Target, an HTH gntR-type domain-containing protein from Micromonosporaceae: MLDHQSGVPAWRQVADHLRGRIAAGDWPAGALISPTLRLMDEYGVGAATVRRAVRALQADGLVDYQHGIGIRVREPGTLRQVPVPRGCRTRARMPTAEERAEFGLADGVPVLVVMAGDLVKGVYPSDQVELVSR

Starting minibinder: MRITVDEMFAVLNRVYERNKERFFEELFKKSGDPDDLRRLREDSKPFREEMSRQQEEEAARYDLTPEQEEDLEELKDDIFSFMLEEFVERYRER

The predicted pose of the binder on its target:
């Protein structure tokens, strides 16, 4: 299954294979994909490799995380759920010019900032994510 | 203190492993139809909450990047989903 001699990283090969399975309908829209432990076993890789592959699918817009449930094949109109760590505060602010360009934000769309004390834990586009409590 | 994703997964999975037999025993008492996933998830919710709490306690020792915070939550749910799949397999083998 994986070609370790190709020069293609394992995570990319896993991501490509998962894209093919989604396209073939192994998981229809809204269905949960296999859990990380199943994918680790199926492909003979560690958790980091599976997570990176899944993140590539998320970046492509093929799957989304649903808090408390798992990773689903994307349904149109849903937001990516980002958990807020215990003890963090959340704020909205207008993006810098760099953040606007990076996230592809339209005018008037703020970013969401997750803070632990004064430490910024993350900055997220408000029109692409929703923050969920732990 | 930093942690890798593989190390984080091992920490989270260890919590699952130490609790799973008790959770299975208790869940067998509740569950009447393993093919009803909505009901199974509802009946198992206290176990998800307990496992999540223990996993958060273990993870609190580390400084996680924003990406790793997302990984943490996703992996907790993945491990719980794997637990439910294993429960269904055991139920059907009875």
């Amino acid at each position: 299954m994986l070609d370790h001699q190709s020069g293609v990283p394992a995570w990319r090969q896993v991501a490509d294979h998962l894209r093919g399975r989604i396209a073939a309908g192994d998981w229809p829209a809204g269905a949960l994909i296999s859990p990380t432990l199943r994918l680790m076993d199926e492909y003979g890789v560690g958790a980091a490799t599976v997570r990176r592959a899944v993140r590539a699918l998320q970046a492509d817009g093929l799957v989304d995380y649903q808090h408390g449930i798992g990773i689903r094949v994307r349904e149109p109109g849903t937001l990516r759920q980002v958990p807020v760590p215990r003890g963090c505060r959340t704020r909205a602010r207008m993006p810098t010019a760099e953040e606007r360009a990076e996230f592809g934000l339209a005018d008037g769309v703020p970013v969401l900032v997750v803070m632990a004390g004064d430490l910024v834990k993350g900055v997220y586009p408000s029109d692409q994510v929703e923050l969920v409590s732990r | 203190m930093r942690i890798t994703v593989d190390e984080m997964f091992a920490v989270l999975n260890r919590v699952y492993e130490r609790n799973k037999e008790r959770f299975f025993e208790e869940l067998f008492k509740k569950s009447g139809d393993p093919d009803d996933l909505r009901r199974l998830r509802e009946d198992s919710k206290p176990f998800r909450e307990e496992m999540s709490r223990q996993q958060e306690e273990e993870a609190a020792r580390y400084d996680l990047t924003p990406e790793q915070e997302e990984d943490l939550e996703e992996l907790k749910d993945d491990i719980f989903s794997f637990m439910l799949e294993e429960f269904v397999e055991r139920y059907r083998e009875r």

All structures and outcomes here were computed rather than measured in an assay.

## Variant 1: L75F

L75F replaced a leucine in binder helix 3 that lay against target Thr36 and Arg51. Provided L75F was present, the binder's hold was predicted to tighten, and this became the running best. Phe75 kept only the Arg51 contact, but binder Phe9 reached target Thr36 and binder Asn13 reached target Leu37. The ring may have seated the helices more favorably, although binder Val5 and Glu67 lost contacts.

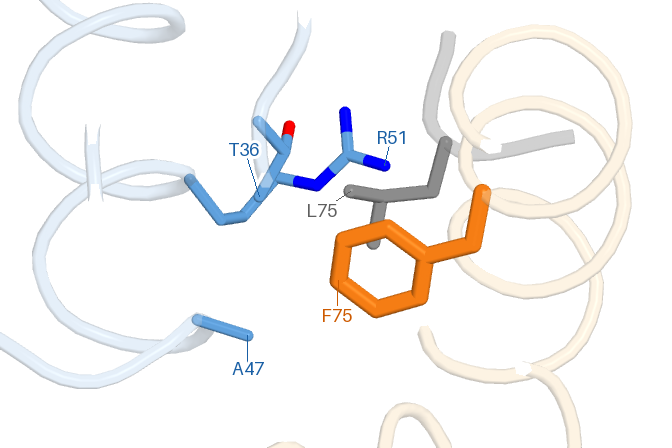
L75F is shown with the old side chain gray, the new one orange, and target Thr36, Ala47 and Arg51 blue. Throughout, dashed lines are the polar contacts of just the one model drawn; some don't hold up in repeat predictions, and the text doesn't count them.

## Variant 2: D77S

D77S shortened a helix 3 residue hydrogen-bonded to target Tyr65 and the Gly68 backbone. The variant was predicted to bind about as well as the running best and was not kept. Ser77 preserved those bonds and also touched target Ile69, suggesting that the charge was dispensable.

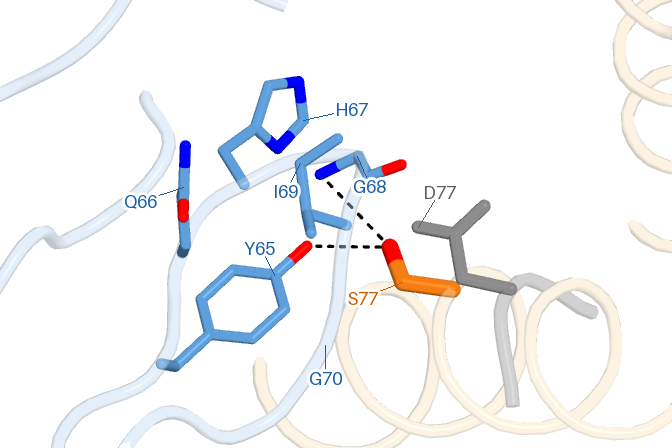
D77S is shown with target Tyr65, Gly68 and Ile69.

## Variant 3: E74R

E74R reversed the charge of a helix 3 glutamate that touched target Tyr65 and formed salt bridges with Arg51 and Arg134. The prediction was a likely better binder, which became the running best. Arg74 kept the Tyr65 contact and hydrogen-bonded to target Gln58, while binder Val5 regained target Arg51. These gains may have outweighed the lost salt bridges and the nearby positive charge of target Arg55.

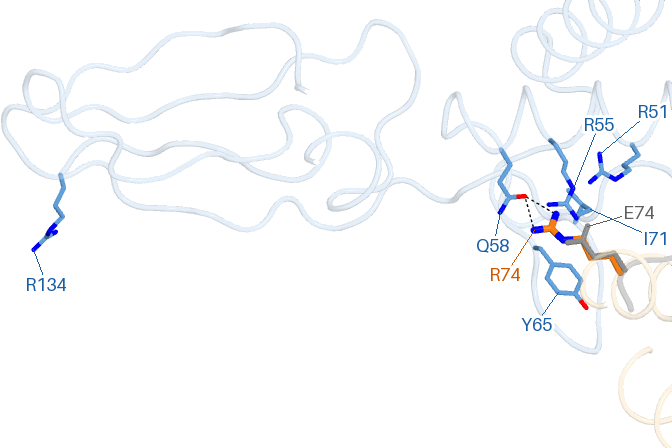
E74R is shown with target Arg51, Arg55, Gln58, Tyr65 and Arg134.

## Variant 4: R74D

R74D placed a short acid where arginine had met target Gln58 and Tyr65. With R74D introduced, predicted affinity fell, so Arg74 stayed. Asp74 formed a salt bridge with target Arg51, but the Gln58 bond disappeared and binder Val5 and Glu67 lost Arg51. Charge pairing apparently did not repay those losses.

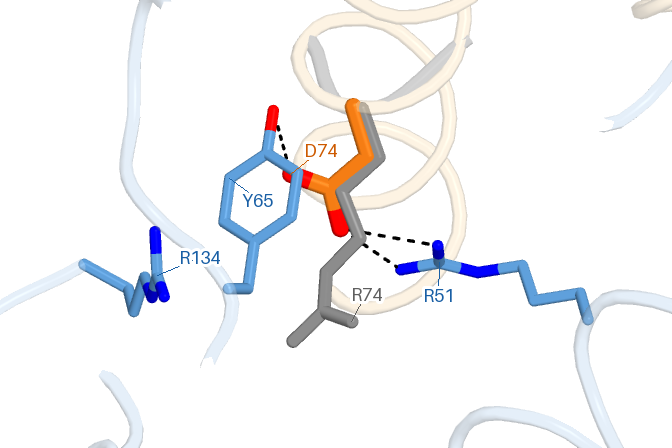
R74D is shown in the new pose with target Arg51, Tyr65 and Arg134.

## Variant 5: E67Y

E67Y replaced a helix 3 glutamate that formed a salt bridge with target Arg51. With this swap present, the modelled hold loosened, and Glu67 was retained. Tyr67 rested against target Arg51 and Arg55, but a neutral ring probably suited this positive patch less than a carboxylate did.

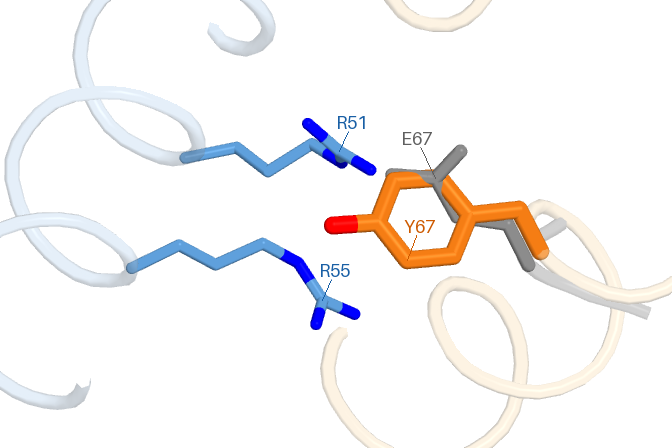
E67Y is shown in the new pose with target Arg51 and Arg55.

## Variant 6: S81W

S81W enlarged a helix 3 residue that only grazed target Leu32, Pro35 and Ile69. The variant was predicted to bind better, and the swap joined L75F+E74R in the running best. Trp81 settled against target Leu32 and Pro35 and hydrogen-bonded to the Ile33 backbone. The indole likely helped by covering nonpolar surface beyond serine's reach while offering an NH donor.

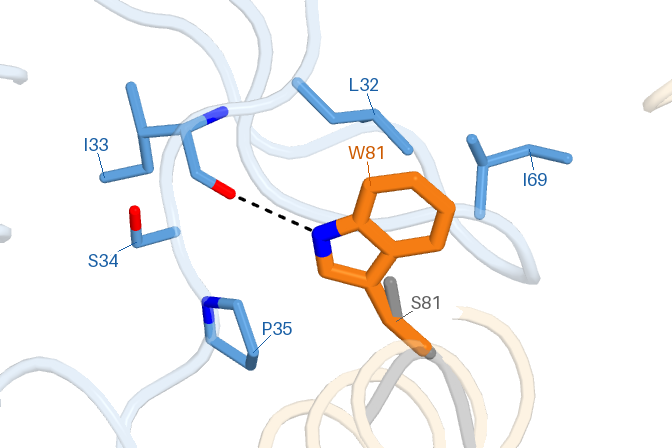
S81W is shown with target Leu32, Ile33, Pro35 and Ile69.

## Variant 7: D78Y

D78Y replaced a helix 3 aspartate that touched target Pro35 and hydrogen-bonded to the side chain and backbone of Thr36. The result was computed to be a far poorer binder than the running best and was dropped. No reliable bound arrangement emerged. Tyrosine was plausibly too bulky to reproduce the carboxylate's close hydrogen bonds.

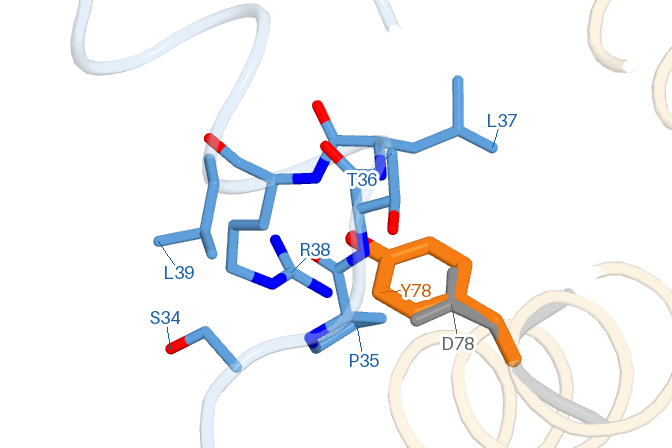
D78Y is overlaid on the earlier pose with target Pro35, Thr36 and Leu37.

## Variant 8: R41K

R41K exchanged a helix 2 arginine lying against target Ile69 for another positive residue. With R41K introduced, predicted affinity fell sharply, and the running best stood. The binder could not be placed with confidence, leaving no contacts to explain the drop. Charge alone seemed insufficient here.

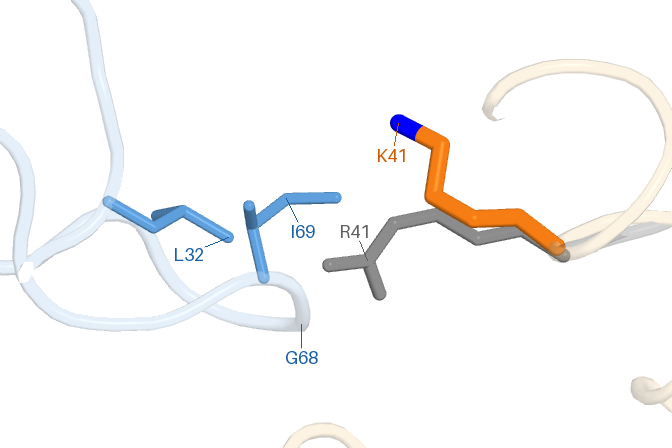
R41K is overlaid on the earlier pose with target Leu32, Gly68 and Ile69.

## Variant 9: R74Y

R74Y put a ring where arginine touched target Arg55 and Tyr65 and bonded to Gln58. Provided R74Y was present, the hold was expected to stay about the same, so Arg74 remained. Tyr74 lay against target Arg51, Val54, Tyr65 and Ile71. This packing, with relief of the repulsion from Arg55, may have offset the lost Gln58 bond.

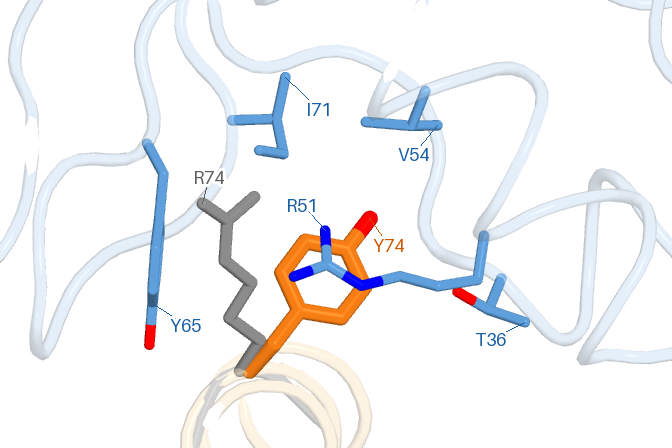
R74Y is shown in the new pose with target Arg51, Val54, Tyr65 and Ile71.

## Variant 10: F9Q

F9Q replaced a helix 1 phenylalanine nestled among target Thr36, Leu37, Met40 and Ala47. The variant was predicted to bind far worse and was discarded. Its position on the target was uncertain, but a polar amide was probably a poor substitute for a ring on this largely hydrophobic patch.

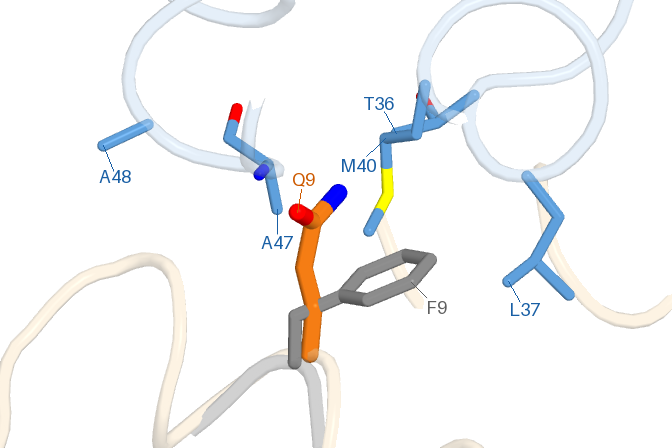
F9Q is overlaid on the earlier pose with target Thr36, Leu37, Met40 and Ala47.

## Variant 11: R74A

R74A cut back the side chain that reached target Arg55, Gln58 and Tyr65. The prediction was a far poorer binder than the running best, which stayed in place. Ala74 touched only Tyr65, while binder Val5 and Glu67 lost target Arg51 and binder Arg41 lost target Ile69. A methyl group likely left too much of the site unfilled.

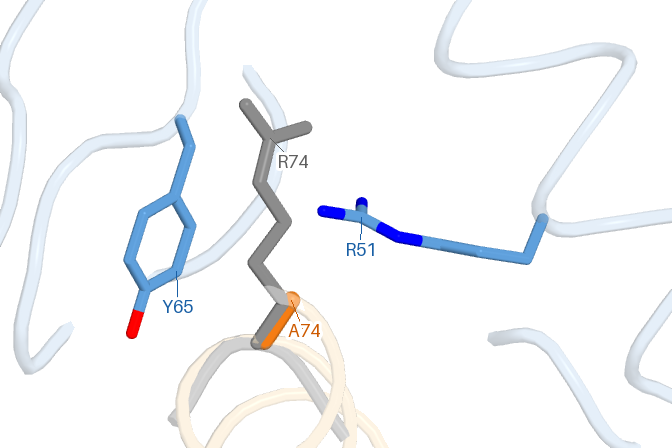
R74A is shown in the new pose with target Arg51 and Tyr65.

## Variant 12: R41A

R41A truncated the helix 2 arginine resting on target Ile69. With R41A introduced, computed affinity fell, and Arg41 was kept. Ala41 made no lasting contact, binder Trp81 lost its bond to target Ile33, and binder Glu86 lost its salt bridge with target Arg38. Arginine may have steadied this region, although the contacts did not explain why lysine fared worse than alanine.

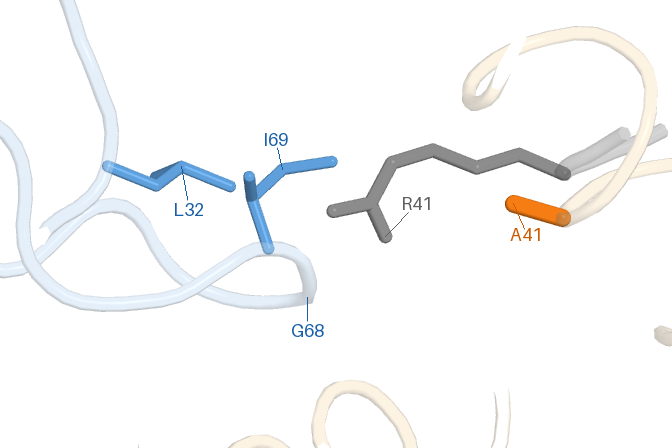
R41A is shown with target Leu32, Gly68 and Ile69.

## Variant 13: D77E

D77E lengthened the acid hydrogen-bonded to target Tyr65 and the Gly68 backbone. With this swap present, the hold was predicted to loosen greatly, so Asp77 stayed. Glu77 still touched those residues but bonded to neither, and binder Arg74 lost its packing against target Arg55. Given that serine was tolerated, hydrogen-bond geometry appeared to matter more than charge.

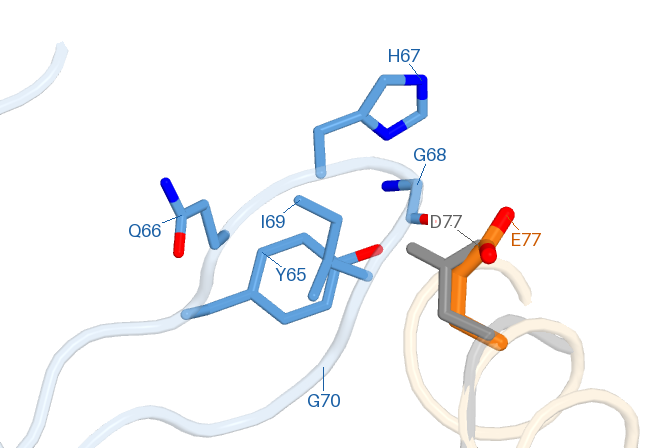
D77E is shown with target Tyr65, Gly68 and Ile69.

## Variant 14: R74F

R74F substituted a nonpolar ring for the arginine contacting target Arg55, Gln58 and Tyr65. The variant was predicted to bind about as well and was not carried forward. Phe74 lay against target Arg51, Tyr65 and Ile71. As with tyrosine, aromatic packing seemed to compensate for the Gln58 bond, with no need for a hydroxyl.

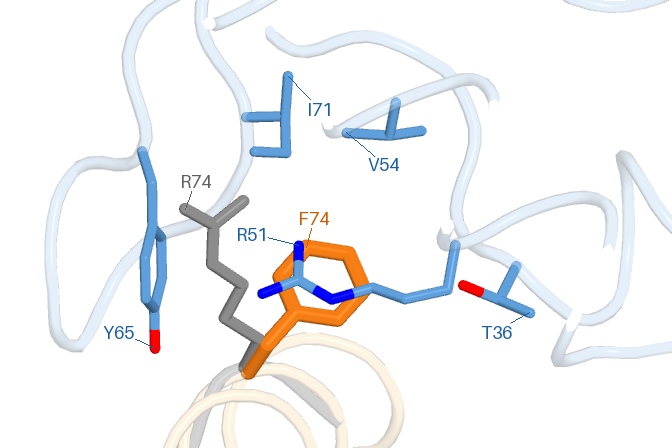
R74F is shown in the new pose with target Arg51, Tyr65 and Ile71.

## Variant 15: F9L

F9L put a smaller hydrophobic residue where phenylalanine met target Thr36, Leu37, Met40 and Ala47. It gave what was expected to be a far poorer binder than the running best, and Phe9 stayed. Leu9 kept all these contacts except Thr36, while binder Asp6 lost its hydrogen bond to target Ala48 and binder Glu70 its salt bridge with target Arg55. The ring's size and shape probably helped position helix 1.

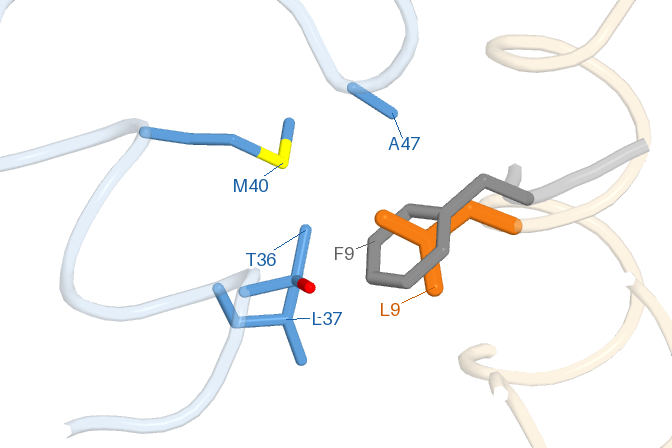
F9L is shown with target Thr36, Leu37, Met40 and Ala47.

## Variant 16: R74K

R74K kept the charge of the arginine that touched target Arg55 and Tyr65 and bonded to Gln58. With R74K introduced, modelled affinity fell steeply, and the swap was not kept. No dependable complex was obtained. Lysine may have retained the repulsion from Arg55 while lacking the flat surface shared by arginine and the aromatic rings.

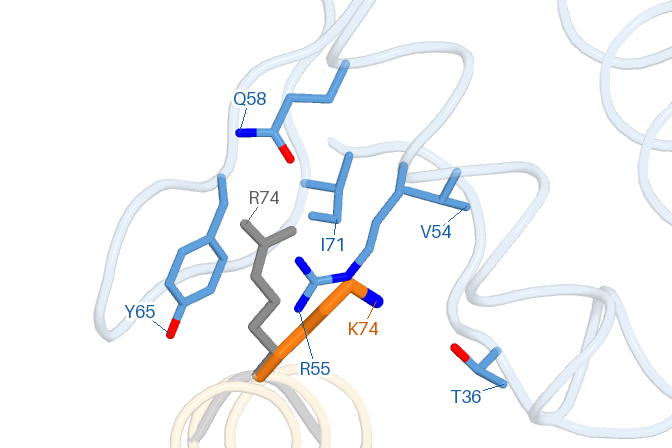
R74K is overlaid on the earlier pose with target Arg55, Gln58 and Tyr65.

## Overall design and interface preferences

The overall best design carried L75F+E74R+S81W and was predicted, with a confidently modelled interface, to bind far better than the start.

Final sequence: MRITVDEMFAVLNRVYERNKERFFEELFKKSGDPDDLRRLREDSKPFREEMSRQQEEEAARYDLTPEQEEDLERFKDDIFWFMLEEFVERYRER

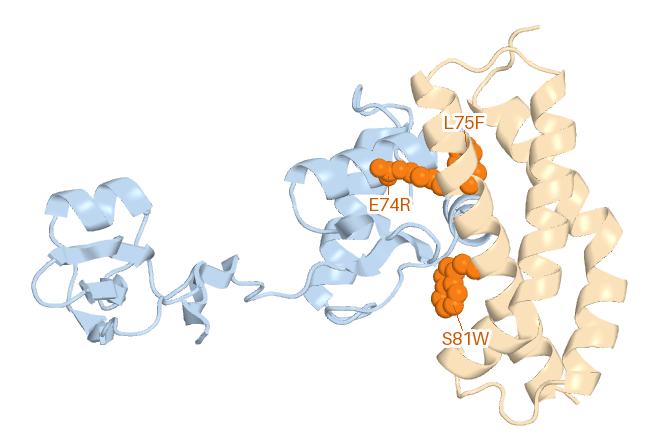
The whole complex is shown with the target pale blue, the binder pale orange and the L75F+E74R+S81W side chains as orange spheres.

The predictions favored large aromatic binder residues: Phe9 on the patch around target Leu37 and Met40, Phe75 against target Arg51, and Trp81 over target Leu32 and Pro35. Binder position 74, beside target Tyr65, did best with a large side chain bearing a flat group, whether arginine, tyrosine or phenylalanine. Arginine was also preferred at binder position 41, against target Ile69.

For polar contacts, the predictions favored short hydrogen-bonding residues: binder Asp78 at target Thr36, and binder Asp77 or Ser77 at target Tyr65 and Gly68. Binder Glu67, Glu70 and Asp71 complemented the positive patch of target Arg51 and Arg55, and binder Glu85, Glu86 and Glu89 met target Arg38, although only Glu67 among these was varied.

The predictions disfavored tyrosine at binder positions 67 and 78, glutamine at 9, acids at 74, and alanine at 41 or 74. They also argued against assuming that similar residues were interchangeable, since R41K, R74K, D77E and F9L each caused a large loss in predicted binding.